# Shaping a minibinder around a tryptophan and its neighbours

A tryptophan sits on a strand of the target, flanked in sequence by lysines and lying near helices rich in nonpolar side chains. The target is a putative exodeoxyribonuclease 8 PDDEXK-like domain-containing protein from Liquorilactobacillus, possibly just one domain of it.

Target sequence: MIATLEEEPLFQKAYMPGEKEKIVTGEIDGVKWKGKIDSLNLEKRYFCDLKTTADIHKKIWNPEYRQWQNFVQAYGYFTQITLYKELIKQTFGVDCTPFIFAVSKQATPDKMAIKFTSGDDVAELSYAMTELKEKEHHMLAVLNGEEKPTMCGKCDYCRSVKHLTDFVSASAIEVE

Starting binder, 75 residues: DERERRRRELRRLAQEFMDSDDEDESVELHDQVRDLMREIFGDELFDPDDIQQILADPNGNIAIYNRGRMFVLPN

Modelled complex:
């Protein structure tokens, strides 16, 4: 899969010169974050991330937004990218331009080089940071006992701590 | 319970990742967290090769962010 990208001049020019597997740290609204950047070029002020997906062009149902989305939207990669930009800034003091290189898991792999420079892309990155902060606050509120984990029953936290205590009637299963 | 034991081990590895001040050690710990998440959750719910960030709150709880989801590991 990655071998398909290694032969591309754009990948050789952008991805390969960067420092690989760079650790970044930061703090957002009192929550510590630590992550790993696939390829970071601080001198040229950009970073590249590698993604694999089943099919680059497949639309994916996002139940949180109740819409069909591309894989960058549906898999939360706008959130990852805006987070990485912030962590790089906090770790190294540099505002870096993001790129994604994607390869598909298909028998004949598909590939794509992705940028985030359009007005819509910038708006998505800004919105993603706002949503991340909201999710952080919700998670902390539940963990601190300020909100009940069973109130939602369907969020990532509630599902992660859920235990079976009794059987639920098939006809009583709640739907949204 | 084997599932609970693996979740506790995942939390331990993730805590070691958060606590490490050494870059090479951090990269290795990141790989170990990724591999254990693949063992626990498989490939269907997330992409284990796409483990992006691990976070800790002030109370020592840890969450792993992957593909728009937070996998919470309570203290």
């Amino acid at each position: 899969m990655i071998a398909t990208l290694e032969e591309e001049p754009l990948f050789q020019k952008a991805y390969m010169p960067g420092e690989k597997e760079k650790i970044v740290t930061g703090e957002i609204d009192g929550v510590k974050w630590k992550g790993k950047i696939d390829s970071l070029n601080l001198e040229k002020r950009y970073f590249c991330d590698l993604k694999t997906t089943a099919d680059i062009h497949k639309k994916i149902w996002n139940p949180e937004y109740r819409q069909w989305q591309n894989f960058v939207q549906a898999y939360g990669y706008f959130t990852q990218i805006t987070l990485y930009k912030e962590l790089i800034k906090q770790t190294f003091g540099v505002d870096c331009t993001p790129f994604i290189f994607a390869v598909s898991k298909q028998a004949t792999p598909d590939k794509m080089a992705i940028k985030f420079t359009s007005g819509d892309d910038v708006a998505e990155l800004s919105y993603a940071m706002t949503e991340l902060k909201e999710k952080e606050h919700h998670m902390l509120a539940v963990l601190n006992g300020e909100e009940k984990p069973t109130m939602c029953g369907k969020c990532d936290y509630c599902r992660s701590v859920k235990h079976l205590t009794d059987f639920v009637s098939a006809s009583a299963i709640e739907v949204e | 319970d084997e599932r609970e034991r693996r979740r506790r081990e995942l939390r331990r590895l993730a805590q070691e990742f958060m606590d490490s001040d050494d870059e090479d050690e951090s990269v290795e710990l990141h790989d170990q967290v990724r591999d254990l998440m693949r063992e626990i959750f498989g490939d269907e719910l997330f992409d284990p090769d796409d483990i992006q960030q691990i976070l800790a709150d002030p109370n020592g709880n840890i969450a792993i962010y992957n593909r728009g989801r937070m996998f919470v590991l309570p203290n």

All structures and binding changes here come from a computational model of the interface, and none is measured. Each step mutates the binder and is compared with the running best, initially the starting design.

## The lysine-bearing strand and its surroundings

Could you advise whether Phe17Trp, Asn61Ile and Arg67Val weaken or strengthen the binder's grip? They are predicted to weaken it. Trp17 keeps its hold on target Lys34, but Ile61 only grazes target Leu143. Val67, in a loop, lacks the reach that let arginine lie against target Tyr75 and Tyr77. The pose shifts, and binder Asn59 and Tyr65 lose hydrogen bonds.

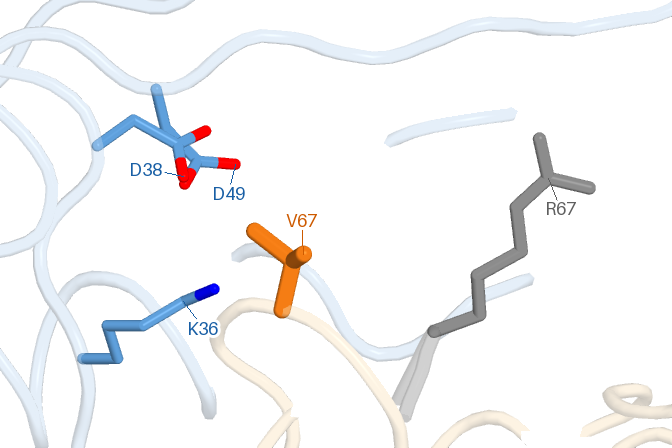
Arg67Val near target Lys36, Asp38 and Asp49, with the old binder overlaid on the new pose (old side chain gray, new orange, target residues blue). These views use one predicted model apiece and draw its polar contacts as dashes; the discussion ignores those that don't recur across predictions.

Are Arg7Gln, Met18Trp, Asn59Tyr and Tyr65Thr positive, negative or null for affinity? Strongly negative, by prediction. In a shifted pose, Gln7 finds target Tyr157 and Trp18 still covers target Lys32, Trp33 and Lys34. However, Tyr59 gives up the hydrogen bond to target Asn144. Thr65, on the binder's second strand, loses the tyrosine's packing on target Trp33 and Thr79 and its hydrogen bond to the Gly76 backbone.

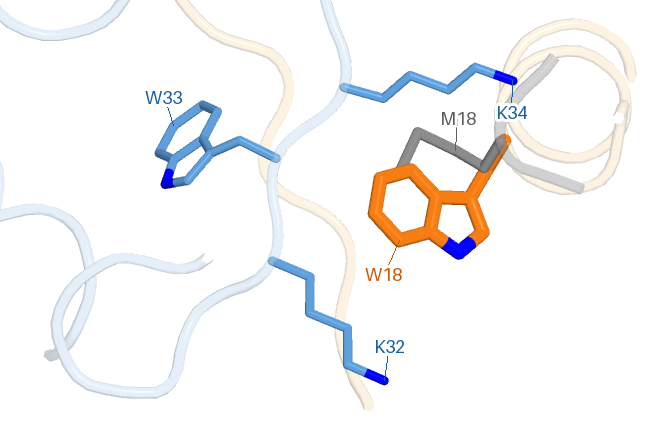
Met18Trp beside target Lys32, Trp33 and Lys34.

Are Phe17Trp, Ser26Ala and Met70Phe worth making? Probably not; binding is predicted to fall. Phe70, on the third strand, extends from target Trp33 to Leu132, Lys135 and Met139. Ala26, lacking a hydroxyl, cannot hydrogen-bond to target Lys34. That loss or the bulkier Trp17 may outweigh the added packing.

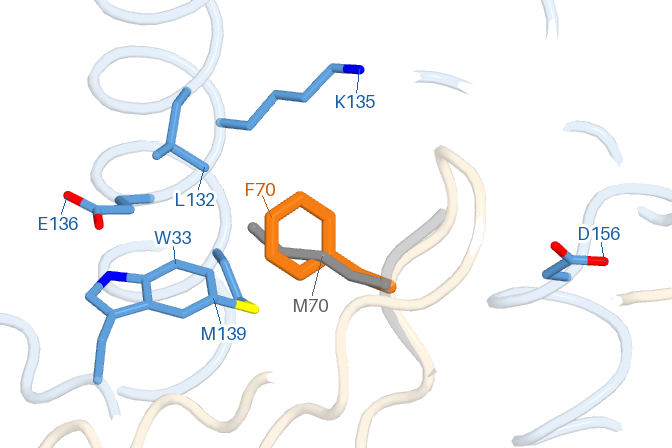
Met70Phe among target Trp33, Leu132, Lys135 and Met139.

How would binding shift with Phe17Tyr, Val27Ala and Asp31Gln? It is expected to weaken. Tyr17 keeps the phenylalanine's contacts, while the second helix loses some of its own. Ala27 retains just a trace of valine's packing on target Glu21, Ile23 and Lys36. Neutral Gln31 escapes the like charge of target Glu21 but forfeits the salt bridge to Lys36.

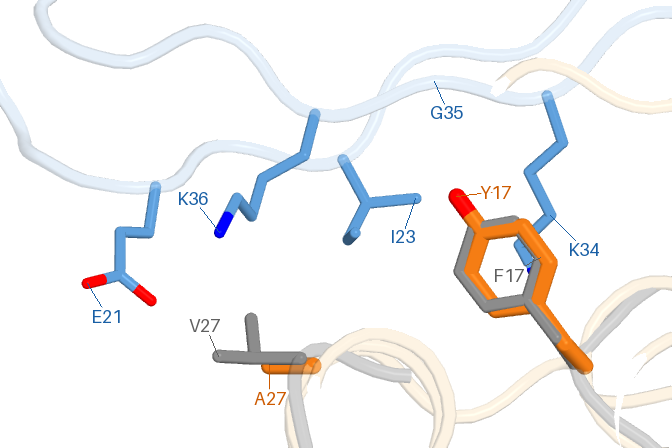
Phe17Tyr and Val27Ala near target Glu21, Ile23, Lys34 and Lys36.

Do Phe17Ser, Ser20Asp and Leu55Glu loosen or tighten the grip? The prediction is a much looser grip, with no reliable placement of the binder. The original Phe17 and Ser20 engage target Lys34, and Leu55, on the first strand, nestles against target Val31, Trp33 and Met139. Burying a charge in that greasy patch is plausibly costly, though losing the ring at 17 may also matter.

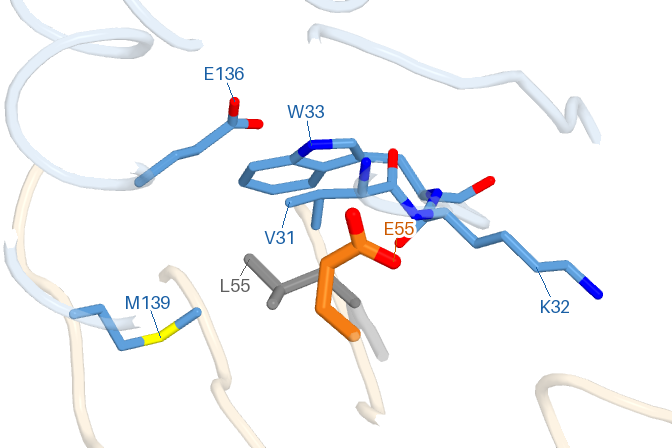
Leu55Glu overlaid on the earlier pose, near target Val31, Trp33 and Met139.

## The binder's strands and loops

How do Ala63Asn, Tyr65Trp, Arg69Leu and Val72Leu rate for affinity? Very negative, the model says. The binder adopts a different pose, with Trp65 on target Lys135 and Met139 and Asn63 brushing target Cys152 and Cys155. Leu69 cannot replace arginine's salt bridge to target Asp156, and Leu72 leaves the surface around target Met139 and Leu143. With everything displaced, individual effects are hard to read.

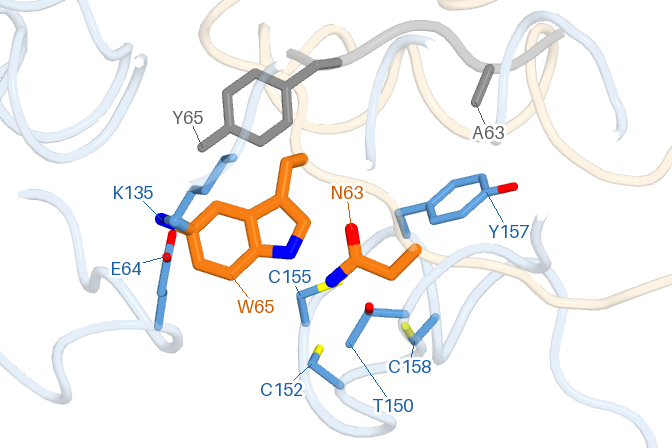
Tyr65Trp and Ala63Asn near target Lys135, Cys152 and Cys155, with the old binder overlaid on the new pose.

Would Phe17Tyr, Ala63Gly, Tyr65Arg and Arg67Phe pay off? Probably not; weaker binding is predicted. Tyr17 preserves its contacts, and Gly63 drops a faint one with target Met139. Arg65 retains only target Thr79, and Phe67 only target Tyr75. As the pose slides, binder Asp50 also parts from target Tyr77, which suggests these neighbouring contacts support each other.

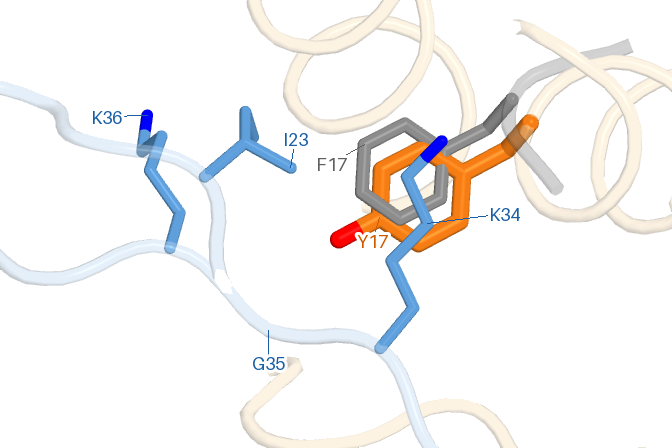
Phe17Tyr beside target Ile23, Lys34, Gly35 and Lys36.

What would Asp50Val, Pro58Tyr and Tyr65Ser do to binding? They would likely weaken it in the model. None of the new side chains holds a contact, and the pose moves. Nonpolar Val50 cannot supply aspartate's salt bridge to target Lys51 or its hydrogen bond to Tyr77, and Ser65 is probably too short to stand in for tyrosine.

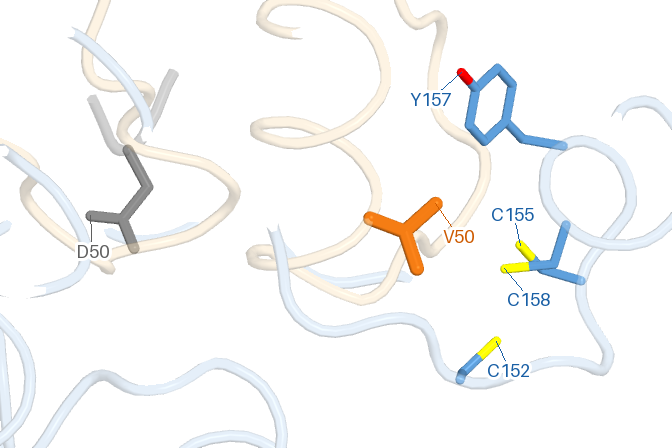
Asp50Val with the old binder overlaid on the new pose, alongside target Cys152, Cys155, Tyr157 and Cys158.

Is the grip stronger or weaker with Asp50Glu, Gln53Phe and Asn59Arg? Neither; the predicted grip is essentially unchanged. Glu50 keeps the acid's links to target Lys51 and Tyr77, and Arg59 still hydrogen-bonds to target Asn144. Phe53 spreads further through the pocket lined by target Trp33, Leu83 and Tyr84 but loses the hydrogen bond to Tyr84, perhaps an even trade.

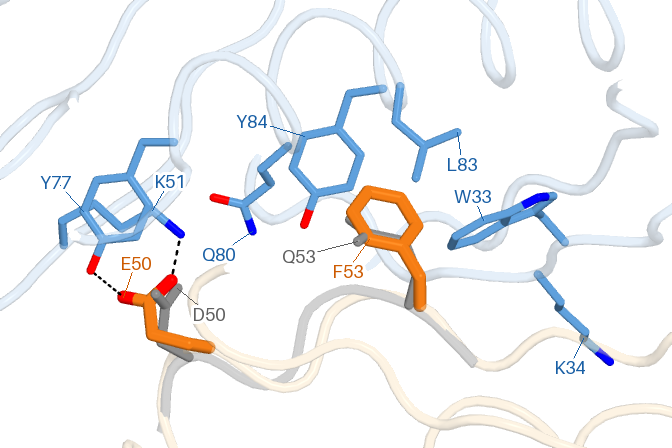
Gln53Phe and Asp50Glu near target Trp33, Lys51, Tyr77, Leu83 and Tyr84.

Do Asp47Thr, Ile54Val, Ala56Gly and Val72Pro count as positive, negative or null? Null, by prediction. Position 47 stays peripheral. Binder positions 54 and 56 pair with target Lys34 and Lys32 through backbone hydrogen bonds, which survive the smaller side chains. Pro72 keeps only target Leu143, while binder Met70 picks up target Lys135 and Met139, possibly compensating. The starting design remains the running best.

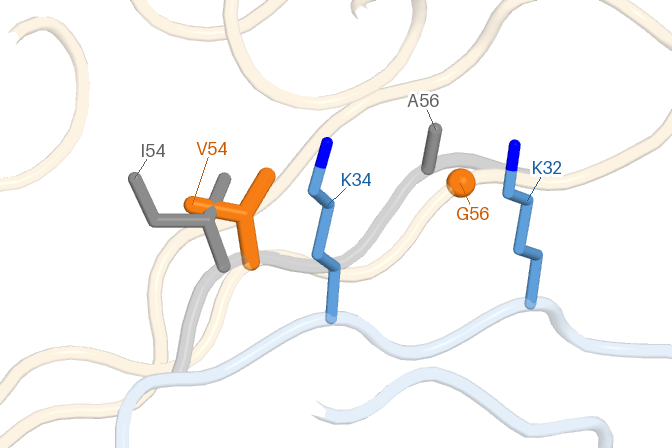
Ile54Val and Ala56Gly opposite target Lys32 and Lys34.

## The nonpolar patch and its charged rim

Is it worth trying Gln53Val, Ile54Val, Met70Trp and Val72Leu? Probably, yes. A gain in binding is predicted, and all four are carried forward. Val53 offers a compact, strand-friendly side chain to target Trp33, Leu83 and Tyr84, and Val54 preserves the backbone pairing. Trp70 reaches beyond target Trp33 to Leu132, Lys135, Glu136 and Met139, while Leu72 rests on Met139 and Leu143. Binder Asp57 and Asn61 gain hydrogen bonds to target Asn144. Better nonpolar coverage may explain the gain, but Phe70 and Leu72 each appeared in weaker combinations, so no single mutation earns the credit.

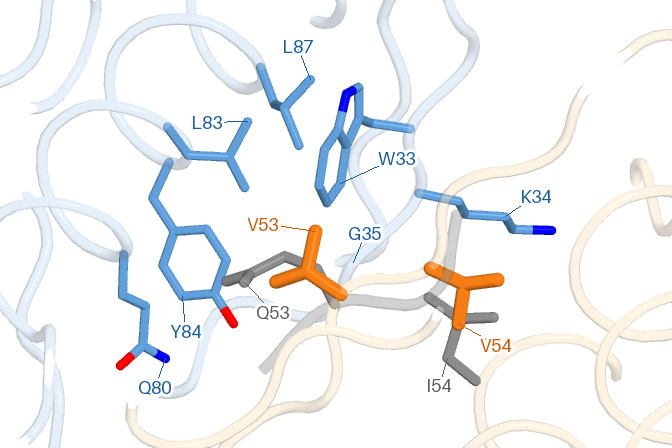
Gln53Val and Ile54Val beside target Trp33, Lys34, Leu83 and Tyr84.

How would binding respond to Phe17Tyr, Leu45Glu and Ile51Ser? It is predicted to strengthen, making this the running best. Tyr17 again mirrors phenylalanine. In the loop, Glu45 replaces a marginal leucine and forms a salt bridge with target Arg159, despite nearby target Asp156. Ser51 sheds most of isoleucine's packing on target Lys36, Asp38 and Tyr84. Elsewhere, binder Arg7 and Phe41 engage target Asp156, and binder Asp49 pairs with target Lys105. These gains seem to outweigh the lost packing, including binder Tyr65's on target Trp33.

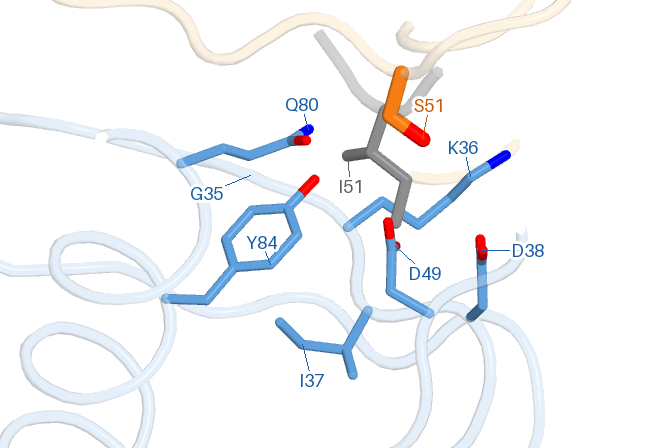
Ile51Ser near target Lys36, Asp38, Gln80 and Tyr84.

Would Tyr17Trp, Phe41Leu, Leu72Met and Leu73Val firm up or relax the grip? They are predicted to relax it greatly. Trp17 and Met72 keep their predecessors' contacts, and Val73 loses only a light touch on target Leu143. Leu41, however, leaves target Asp156, and the salt bridges from binder Arg7, Glu45 and Asp49 vanish. The ring at 41 may help position that charged rim.

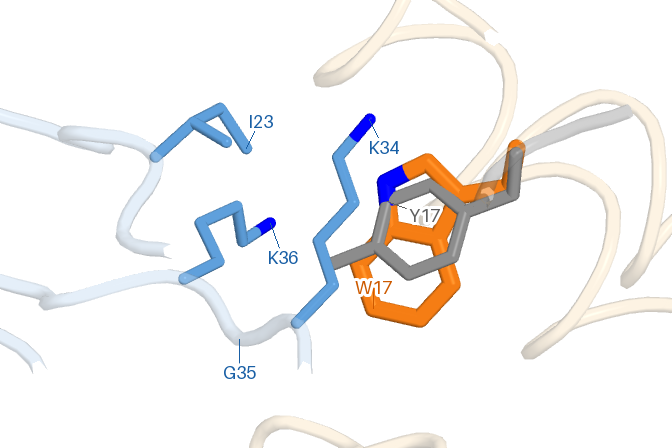
Tyr17Trp beside target Ile23, Lys34, Gly35 and Lys36.

What is the verdict on Asp49Glu, Val53Leu, Ala56Tyr and Arg67Leu? Negative for predicted affinity. Leu53 adds target Gln80 to its contacts, Tyr56 keeps the backbone pairing, and Leu67 still lies on target Tyr75 and Tyr77. The longer Glu49 misses target Lys105, and binder Arg7 and Phe41 release target Asp156. These losses may contribute to the decline.

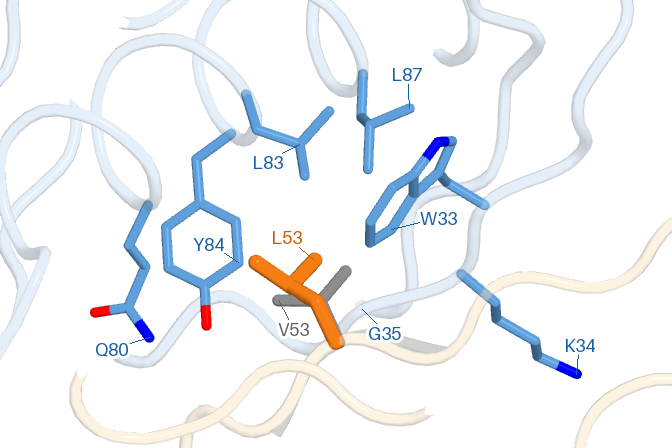
Val53Leu among target Trp33, Gln80, Leu83 and Tyr84.

Are Asp31Asn, Glu45Lys and Ala56Arg worthwhile? Not for binding; little change is expected, and the running best stays. Asn31 swaps the salt bridge to target Lys36 for a hydrogen bond and removes the like charge near Glu21. Arg56 maintains the backbone pairing. Lys45 loses target Arg159, and the binder's Arg7, Phe41 and Asp49 contacts go too. The contacts do not explain why this costs so little, which cautions against crediting the rim alone.

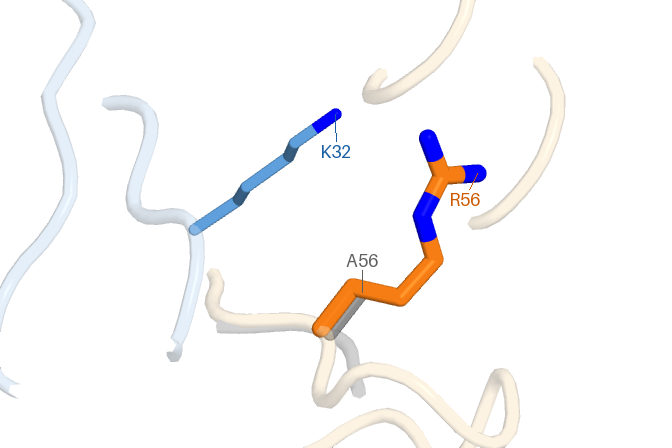
Ala56Arg opposite target Lys32.

## The binder's helices

Which way would binding move with Met18Lys, Val27Arg and Leu55Ile? It is predicted to weaken. Ile55 still touches target Val31 and Trp33, but Lys18 abandons most of methionine's packing along target Lys32, Trp33 and Lys34. Arg27 gains a hydrogen bond to the target Glu21 backbone while approaching target Lys22. Added positive charge probably suits this lysine-rich face poorly.

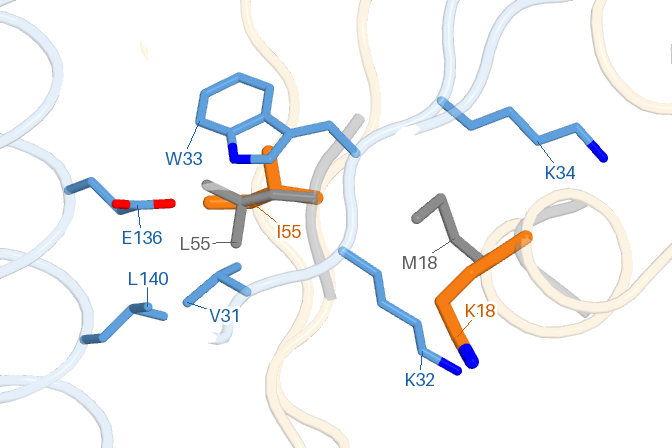
Leu55Ile and Met18Lys near target Val31, Lys32, Trp33 and Lys34.

Do Arg3Asn, Arg7Met, Asp31Pro and Phe41Ala strengthen or weaken the grip? They weaken it sharply in the prediction. Position 3 has no lasting contact either way. Met7 and Ala41 lose target Asp156, and Pro31 loses target Lys36. Proline may also distort the second helix, consistent with binder Glu23 letting go of target Ile23.

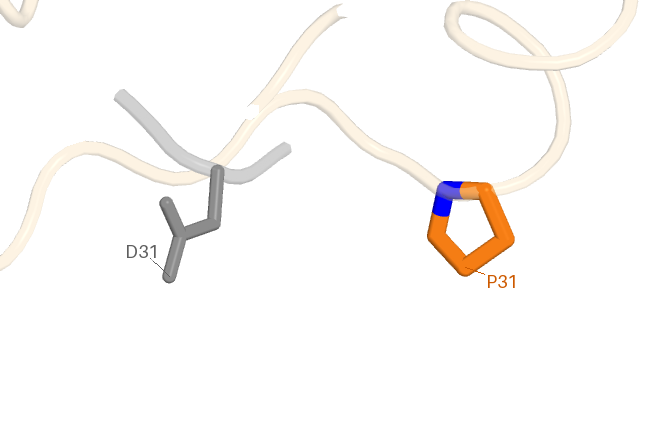
Asp31Pro with the old binder overlaid on the new pose, and no target residue near enough to draw.

## What the target wants

The best design carries Phe17Tyr, Leu45Glu, Ile51Ser, Gln53Val, Ile54Val, Met70Trp and Val72Leu. It is predicted to bind far better than the start, through a confidently modelled interface.

Final binder: DERERRRRELRRLAQEYMDSDDEDESVELHDQVRDLMREIFGDEEFDPDDSQVVLADPNGNIAIYNRGRWFLLPN

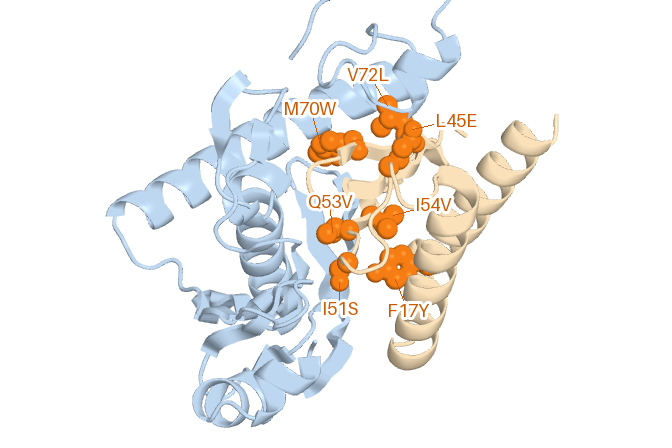
The whole final complex, with the target pale blue, the binder pale orange and side chains that differ from the start as orange spheres.

The predictions favor a binder strand paired with target Lys32 and Lys34 through positions 56 and 54, where side-chain identity seems secondary. Around target Trp33 and the adjoining helices, they favor nonpolar residues: Met18, Val53, Leu55, Trp70 and Leu72. Tyrosine or phenylalanine suits position 17, and Ser26 and Val27 help seat the second helix.

At the edges, they favor an acid at 50 for target Lys51 and Tyr77, a polar partner at 31 for Lys36, and hydrogen-bonding groups near Asn144. Binder Tyr65 and Arg67 cover the region around target Tyr75. Binder Arg7, Phe41, Glu45 and Asp49 complement the charged rim, though their contacts are not always essential.

Because mutations come in groups, the warnings are tentative. The predictions argue against replacing Tyr65, shrinking Phe41, or placing tryptophan at 17, an acid at 55, proline at 31, or positive charge at 18 and 27.